# Designing a minibinder against an actinomycete ABC transporter family protein

The surface this binder covers is a largely hydrophobic stretch of β-strands, bordered by helices and loops, on an ABC transporter family protein from Actinomycetes. The sequence used may be just one domain of that protein.

Target: MLLLDEPATGLDLAAREQLLTTIDDLDRSHPGVASVLVTHHLEELPSSTTHALLIAGGRTVASGTATEVITTEHVSTAFEHPIEVRYDGRWSARAR

Starting 90-residue minibinder: GENMVAIAADEDGLRLYLNIPGNFDFDDEEFPDRFARTYTRVRRRLRRARDEGRLTDAVLQAAVEEVAEELGAAAVRLFDSDGRLLAEVS

Predicted starting complex, target first:
């Protein structure tokens, strides 16, 4: 069993899409409740995401609406590395 | 409903999916910190069990149950890096 995140690849892309499909099914199974997805890949963020919590080192770096939290500044701080964050209908990140 | 993403920057991160009854109280100043503490404690315990060769189904099940209890979740699911379900409680 692997708990570590792996670099995105073609095989990882298929597994990511299967996870998103599973999450959509789970959301439909529990209407009227709030959901939390914990991930360390911005590419796994559903487009329906309304709020975000950014965690590093056992602490909250930022919390609030997704647009307030998921920024180049906050993500770079949490990951301790320059990371450019983009949103073009889906969230993505690229190390600089 | 309200959909939150918790982005965990630490290596050896967990992939979790939770359902919490009712609405999130995003004005609850304690929830982000409780989430971070619970997540980090469980992550560290699972990493230790893996490193010691003791990451069993029972250990995984206990972890999802702790997350559910500490965060008041109606369901918790833990996934591996391939998106396969490792453990759940609901």
């Amino acid at each position: 069993m692997l708990l570590l995140d792996e670099p995105a690849t073609g095989l990882d892309l298929a597994a990511r899409e299967q996870l998103l499909t599973t999450i959509d099914d789970l959301d439909r199974s529990h209407p009227g409740v709030a959901s939390v997805l914990v991930t360390h890949h911005l590419e796994e963020l559903p487009s329906s995401t309304t709020h975000a919590l950014l965690i590093a080192g056992g602490r909250t770096v930022a919390s609030g609406t997704a647009t307030e939290v998921i920024t180049t500044e906050h993500v770079s701080t949490a990951f301790e590395h320059p990371i450019e964050v983009r949103y073009d209908g889906r969230w993505s990140a690229r190390a600089r | 409903g309200e959909n939150m993403v918790a982005i965990a920057a630490d290596e050896d991160g967990l992939r979790l999916y939770l359902n919490i009854p009712g609405n999130f109280d995003f004005d609850d100043e304690e929830f982000p910190d409780r989430f971070a503490r619970t997540y980090t404690r469980v992550r560290r315990r699972l990493r230790r069990a893996r490193d010691e060769g003791r990451l069993t189904d029972a250990v995984l099940q206990a972890a999802v149950e702790e997350v559910a209890e500490e965060l008041g979740a109606a369901a918790v699911r833990l996934f591996d890096s391939d998106g396969r379900l490792l453990a759940e409680v609901s």

The binder's first strand pairs with target strands on both sides, around Ser35–Thr39 and His51–Ile55, while its second strand runs along target Ala34–Val38. All structures and binding effects here, however believable, are computed rather than measured. Substitutions are always in the binder, and each variant is compared with the parent sequence, meaning the best design so far.

## p.Asn19Gln + p.Ala74Leu

Asn19, in the second strand, rests against target Val33, while Ala74, in the third, has no steady target contact. The variant comes out ahead in the prediction and becomes the parent sequence. Gln19 keeps the Val33 contact and hydrogen-bonds to the backbone of target Leu26, plausibly thanks to its longer reach. Leu74 only grazes Val33, though its contribution cannot be separated out.

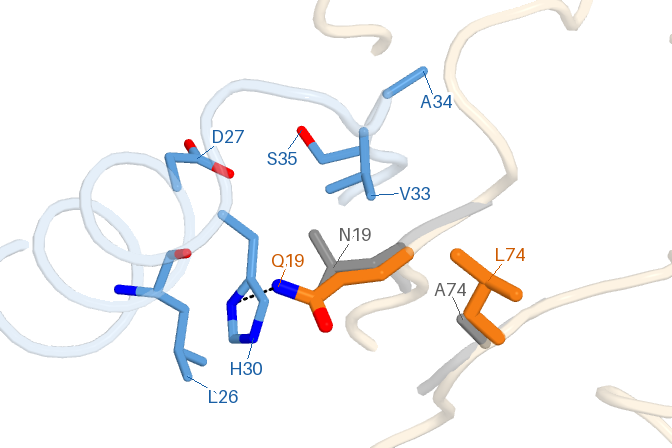
p.Asn19Gln + p.Ala74Leu near target Leu26 and Val33, with old side chains gray, new ones orange and target residues blue. Here and below, any dashes link polar atoms that lie close in one sampled model; the description keeps to bonds found in a majority of the models.

## p.Pro21Asn + p.Pro32Gln + p.Leu86His

Loop residue Pro21 brushes target Ala34, Pro32 in the first helix meets target Thr60 and Ser63, and fourth-strand Leu86 touches target Leu4. Predicted binding is essentially unchanged, so the parent sequence stays. The binder shifts, bringing Asn21 against target His30 and His86 against target Leu3. Gln32 trades a hydrogen bond with Thr60 for one with Ser63, perhaps an even exchange.

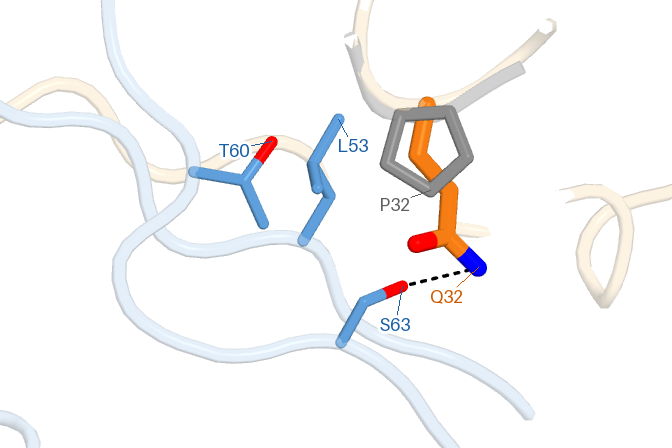
p.Pro32Gln beside target Leu53, Thr60 and Ser63.

## p.Glu11Arg + p.Ile20Phe

Glu11, in the loop after the first strand, hardly reaches target Met1, and second-strand Ile20 pairs with the backbone of target Ala34. The combination is predicted to be neutral and is not kept. Arg11 finds no steady partner. Phe20 adds contact with target Val36 and preserves the backbone pairing, which may matter more than the side chain.

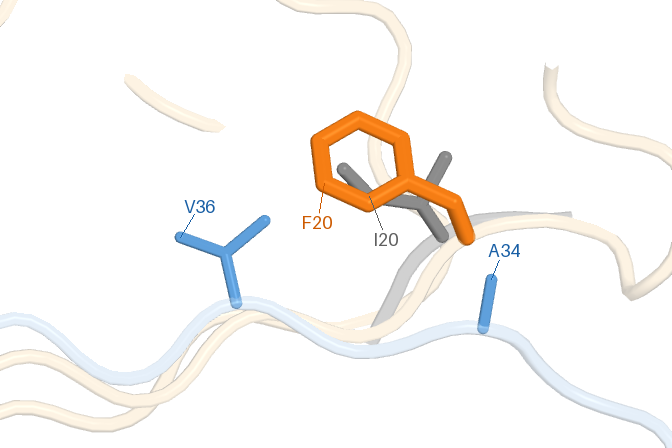
p.Ile20Phe beside target Ala34 and Val36.

## p.Tyr17Ala + p.Leu46Pro

Second-strand Tyr17 lies against target Ile23, Leu26 and Ser35 and hydrogen-bonds to target Asp27. Leu46, in the first helix, skims target Leu3. Predicted affinity falls. Ala17 only brushes target Val36, giving up both the ring's packing and the hydroxyl's bond. That is a likely cost, but Pro46, now near target Leu2, could also disrupt its helix.

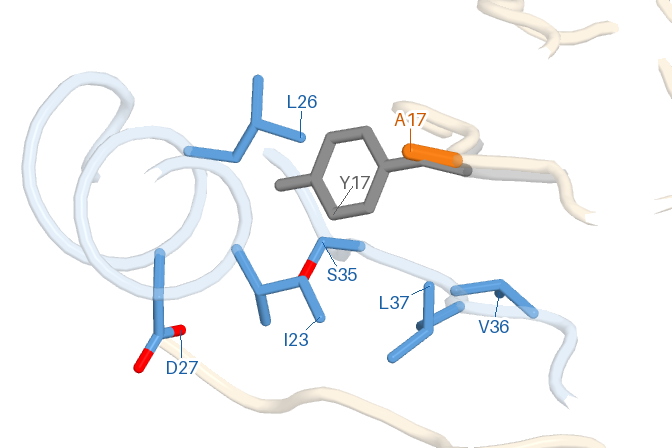
p.Tyr17Ala with target Ile23, Leu26, Asp27 and Ser35.

## p.Asn3Pro + p.Arg47Glu + p.Leu86Val

First-strand Asn3 hydrogen-bonds to target Ser35, Ser48, Thr50 and His51. Helical Arg47 touches target Leu3, and Leu86 touches target Leu4. The prediction shows no real change, and the parent sequence stands. Pro3 loses the side-chain bonds but still binds the Thr50 backbone and nestles against target Ser48 and Thr49, which may compensate. Glu47 meets Leu4, and Val86 grazes Leu3.

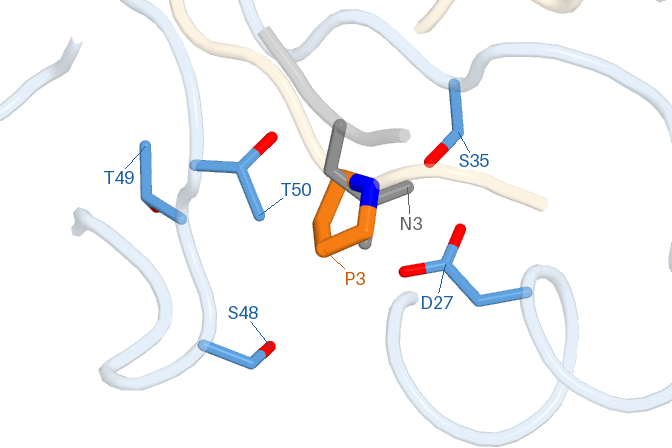
p.Asn3Pro near target Ser35, Ser48, Thr49 and Thr50.

## p.Val5Ile + p.Asp80Gln + p.Ser81Phe

Val5, midway along the first strand, sits against target Leu45, Thr49 and Ala52. In a later loop, Asp80 brushes target Leu4 and Ser81 hydrogen-bonds to target Asp5. This variant comes out level in the prediction and is set aside. Ile5 extends to target Leu37 and Thr39, suggesting room for a slightly larger β-branched residue. Gln80 touches target Leu2, while Phe81 exchanges the hydrogen bond for contact with Leu4.

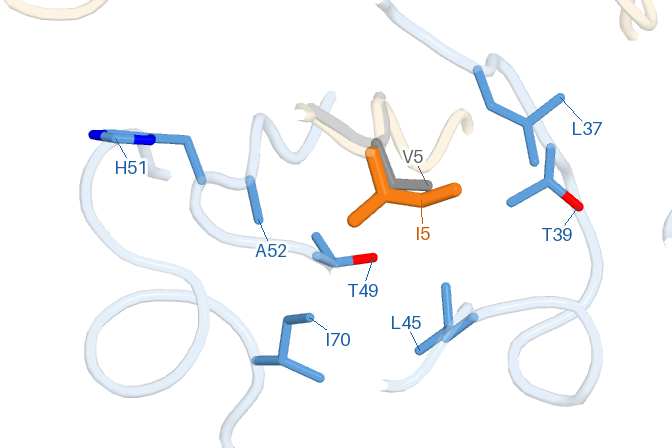
p.Val5Ile among target Leu37, Thr39, Leu45 and Thr49.

## p.Ala8Pro + p.Arg77Tyr

Ala8, just past the first strand, makes a backbone hydrogen bond with target Thr39. Third-strand Arg77 leans on target Leu26. The predicted effect is positive, and both substitutions enter the parent sequence. Pro8 gives up that bond and rests on target Val38, possibly stiffening the loop. Tyr77 keeps the Leu26 contact, where an aromatic ring may suit better than a charged group. Either could be responsible.

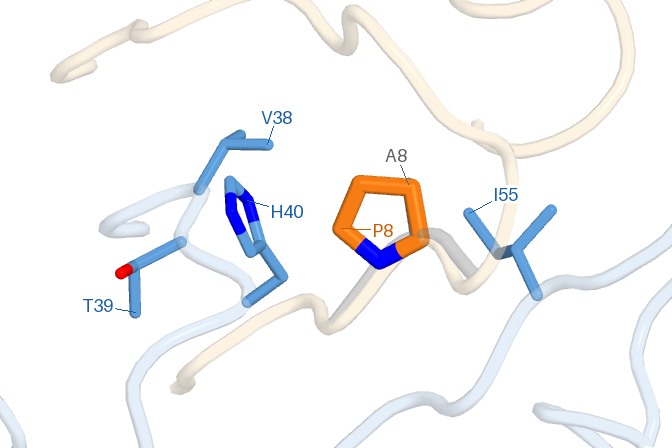
p.Ala8Pro near target Val38, Thr39 and His40.

## p.Ile7Tyr + p.Ile20Met

Ile7 ends the first strand against target Leu54, Ile70 and Phe79, and Ile20 adjoins target Ala34. Predicted affinity holds steady, so neither substitution is kept. Tyr7 leaves Ile70 but reaches target His40, Leu42 and Val75, still pairing with the backbone at target Leu53 and Ile55. Met20 adds target Val36. Both sites apparently accept these alternatives without benefit.

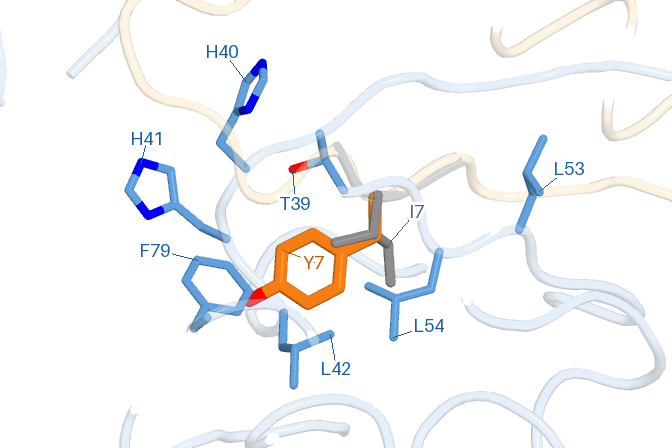
p.Ile7Tyr among target His40, Leu42, Leu54 and Phe79.

## p.Ala9Pro + p.Asp10Glu + p.Asp27Glu

All of these sit in loops. Ala9 pairs with the backbone of target Ile55 and touches target Ala78 and Phe79. Asp10 hydrogen-bonds to the backbone of target Gly57, and binder Asp27 to target His51. Predicted binding is improved, making this the parent sequence.

Pro9 rests on target Ala56. Glu10 bonds through its backbone to target His40, despite lying near the like charge of target Glu6, and Glu27 only skims His51 and target Thr65. With the old hydrogen bonds gone, these contacts do not clearly explain the gain. The loop may simply sit better, as binder Ile7 now meets His40 and Pro8 meets target Thr39.

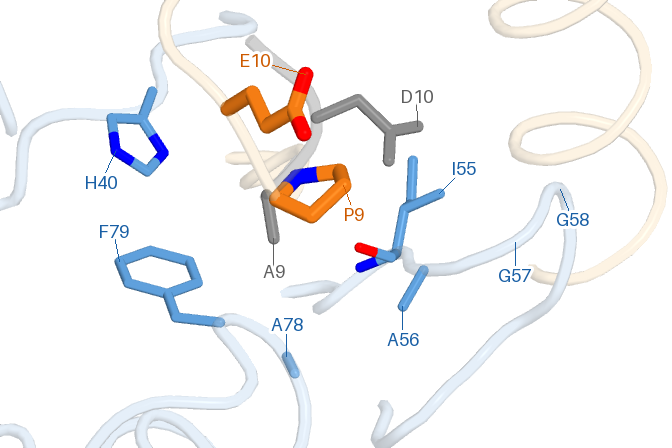
p.Ala9Pro + p.Asp10Glu near target His40, Ile55, Ala56 and Gly57.

## p.Val5Leu + p.Leu55Tyr

Val5 contacts target Leu45 and Thr49, and loop residue Leu55 contacts target Leu3. The pair is predicted to be deleterious. Leu5 reaches target Leu37, Thr39 and Pro46 but leaves Thr49, while Tyr55 has no steady partner. Since isoleucine was tolerated at position 5, losing β-branching, which favors strands, may matter more than size. The lost Leu3 contact is another candidate.

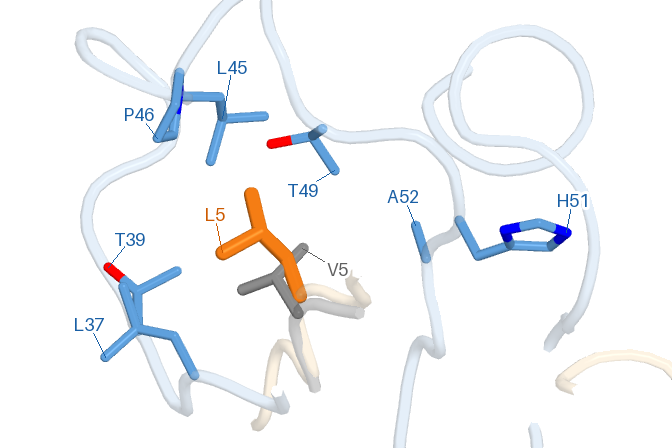
p.Val5Leu among target Leu37, Thr39, Leu45 and Pro46.

## p.Leu18Thr + p.Glu27Leu + p.Arg50Thr

Second-strand Leu18 lies against target Val36, and Glu27 brushes target His51 and Thr65. Helical Arg50 bonds to the backbone of target Leu3 and Leu4 and forms a salt bridge with target Asp5. The predicted effect is negligible, leaving the parent sequence in place. Thr18 retains only backbone pairing, Leu27 has no steady contact, and Thr50 touches target Leu2. Arg50's polar bonds therefore look dispensable, perhaps because water competes for them.

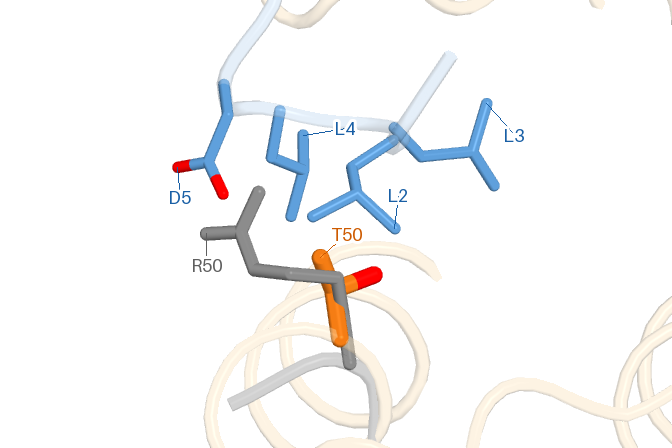
p.Arg50Thr beside target Leu2, Leu3, Leu4 and Asp5.

## p.Ile7Met + p.Leu14Ile

Ile7 now touches target His40, Leu42, Leu54, Ile70 and Phe79, while loop residue Leu14 covers target Leu3 and Leu4. This variant comes out behind in the prediction. Met7 gains target His41 and Leu45 but loses Ile70 and Phe79, and Ile14 has no steady contact. Either loss of hydrophobic packing could account for the drop.

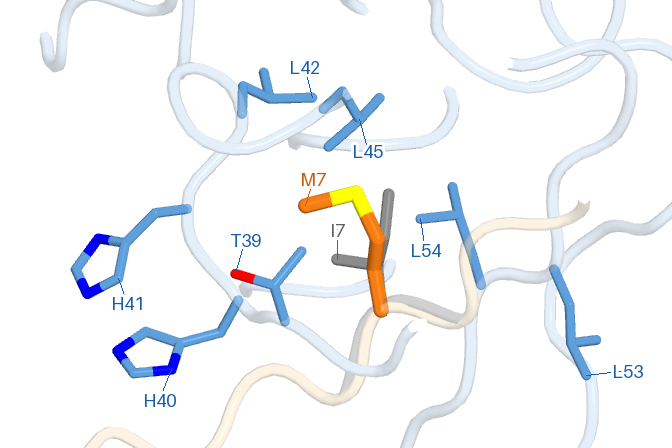
p.Ile7Met among target His40, His41, Leu42 and Leu54.

## p.Glu11Arg + p.Phe26Leu

Glu11 now lies against target Gly10 and His40 and hydrogen-bonds to target His41. Loop residue Phe26 spans target Ala34, Val36 and His51. Predicted binding is reduced. Arg11 keeps only His40, and Leu26 only Ala34. Arginine at 11 was tolerated earlier, when Glu11 had little to lose, so the cause could be its lost hydrogen bond as well as the missing aromatic ring at 26.

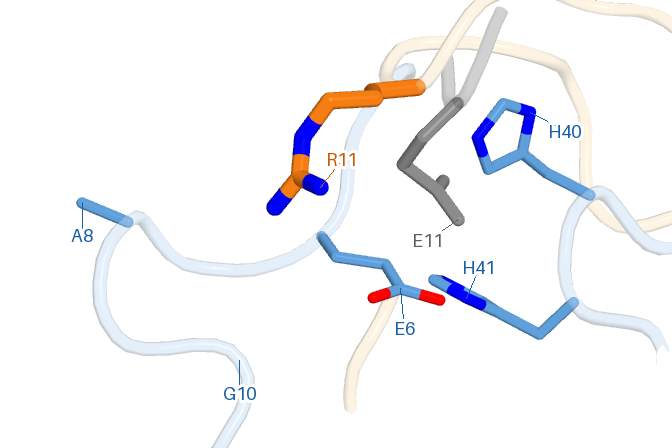
p.Glu11Arg near target Gly10, His40 and His41.

## p.Asp12Arg + p.Phe79Tyr

Loop residue Asp12 pairs with the backbone of target Leu4, and the binder's third-strand Phe79 sits against target Leu19 and Thr22. Predicted affinity falls sharply. Arg12 only grazes target Asp5, Glu6 and Pro7, Tyr79 keeps just Leu19, and binder Pro8 loses target Thr39 and His40. A bulky positive residue may disturb the loop, or the added hydroxyl may fit poorly against the target helix.

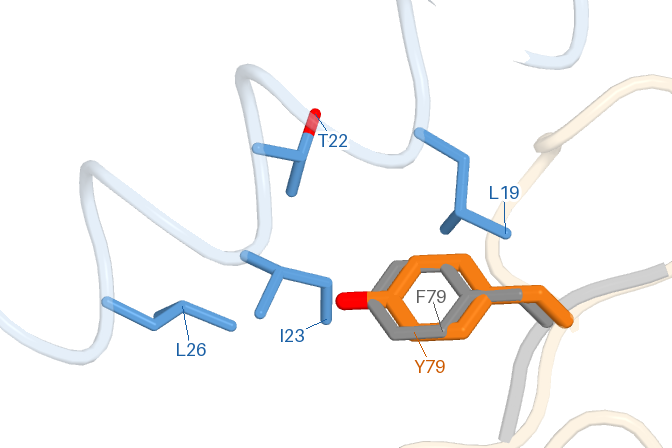
p.Phe79Tyr beside target Leu19, Thr22 and Ile23.

## p.Val5Ser + p.Ile7Phe

Val5 meets target Leu45 and Thr49, while Ile7 occupies the site around target Leu42, Leu54 and Ile70. The predicted effect is strongly negative. Ser5 hydrogen-bonds to Thr49 but offers little hydrophobic surface. Phe7 loses Ile70 and the backbone pairing with target Ile55. Tyrosine was tolerated at 7 in an earlier parent sequence, which casts suspicion on the serine without isolating it.

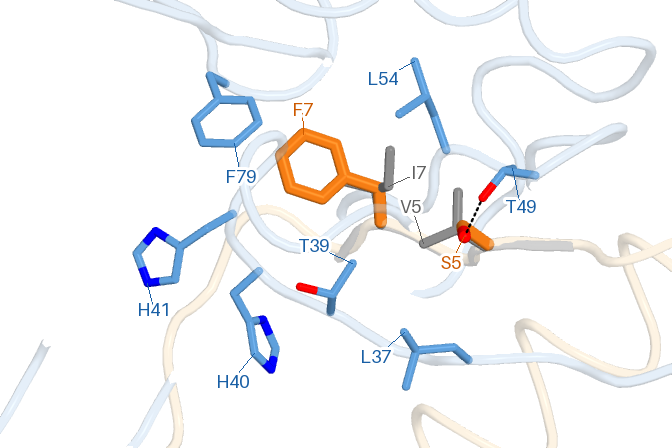
p.Val5Ser + p.Ile7Phe near target Leu42, Thr49, Leu54 and Phe79.

## p.Pro9Ala + p.Asp12Ser

Pro9 touches target Ala56, and Asp12 pairs with target Leu4. The variant is predicted to be neutral and is not adopted. Ala9 regains target Ile55, Ala78 and Phe79, while Ser12 has no steady contact. Neither Pro9 nor the Leu4 pairing seems essential, so losing that pairing probably does not by itself explain the drop with Arg12.

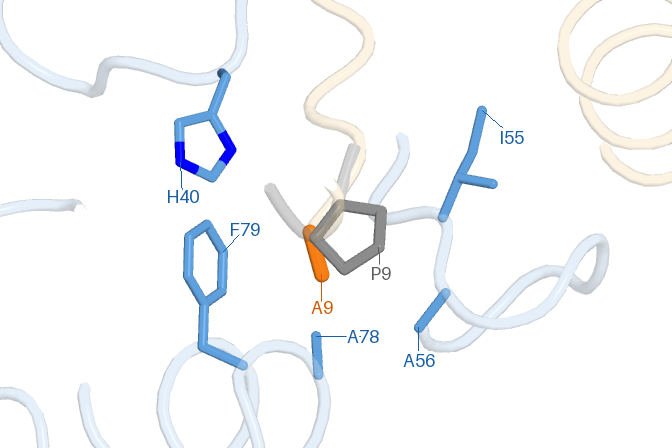
p.Pro9Ala near target Ile55, Ala56, Ala78 and Phe79.

## p.Pro9Lys + p.Glu27Leu

Pro9 rests on target Ala56, and Glu27 skims target His51 and Thr65. In the prediction, this pair comes out behind. Lys9 forms a salt bridge with target Glu80, but binder Pro8 loses target Thr39 and His40, and Glu10 loses its bond to His40. Leu27, again without steady contact, was tolerated before, so the long lysine unsettling the loop is the likelier cause.

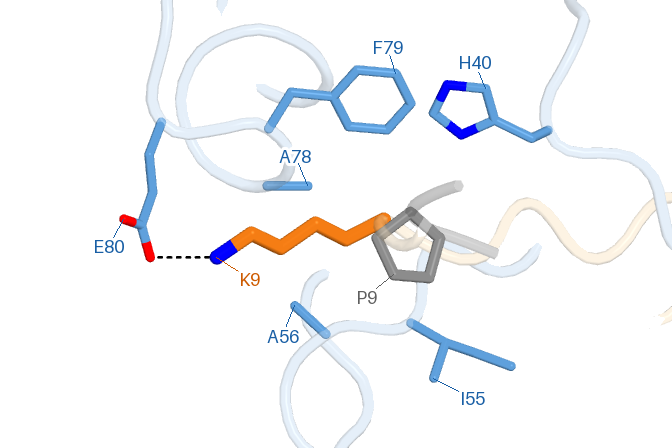
p.Pro9Lys near target His40, Ala56, Phe79 and Glu80.

## What this target wants from a binder

The best design carries p.Ala8Pro + p.Ala9Pro + p.Asp10Glu + p.Asn19Gln + p.Asp27Glu + p.Ala74Leu + p.Arg77Tyr. It comes out far ahead of the starting design in the prediction, with a confidently modelled interface.

Final sequence: GENMVAIPPEEDGLRLYLQIPGNFDFEDEEFPDRFARTYTRVRRRLRRARDEGRLTDAVLQAAVEEVAEELGALAVYLFDSDGRLLAEVS

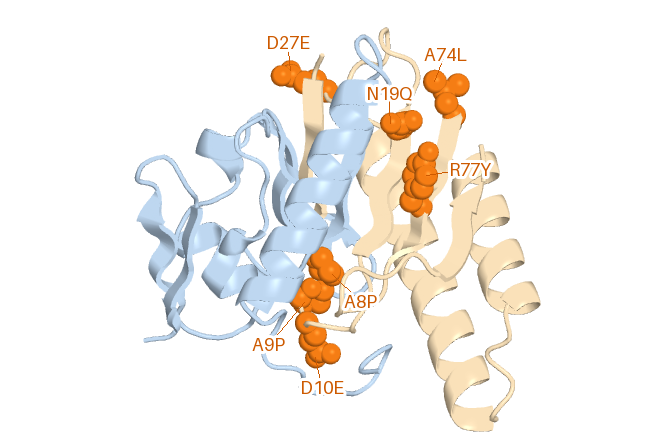
The whole final complex, with the target pale blue, the binder pale orange and side chains that differ from the start shown as orange spheres.

The predictions favor a binder whose residues 2–7 pair with target strands on both sides, supported by residues 16–20 along target Ala34–Val38. Position 5 suits a β-branched hydrophobe, valine or isoleucine. Position 7 suits isoleucine against target Leu54, Ile70 and Phe79, with tyrosine tolerated. The following loop does well with proline at 8, a compact residue at 9 and glutamates at 10 and 11 near target His40 and His41.

Against the target's Leu19–Asp27 helix, the favored binder residues are Tyr17, Gln19, Tyr77 and Phe79. Binder Phe26 covers target Val36 and His51, while binder Leu14 and Leu55 cover target Leu3.

Because substitutions came in groups, these preferences are inferences. The predictions argue against serine or leucine at 5, methionine at 7, long positive side chains at 9 or 12, smaller replacements for the rings at 17 and 26, and a hydroxyl at 79. They give little reason to chase an extra salt bridge or contact at the expense of existing hydrophobic packing or the loop's fit.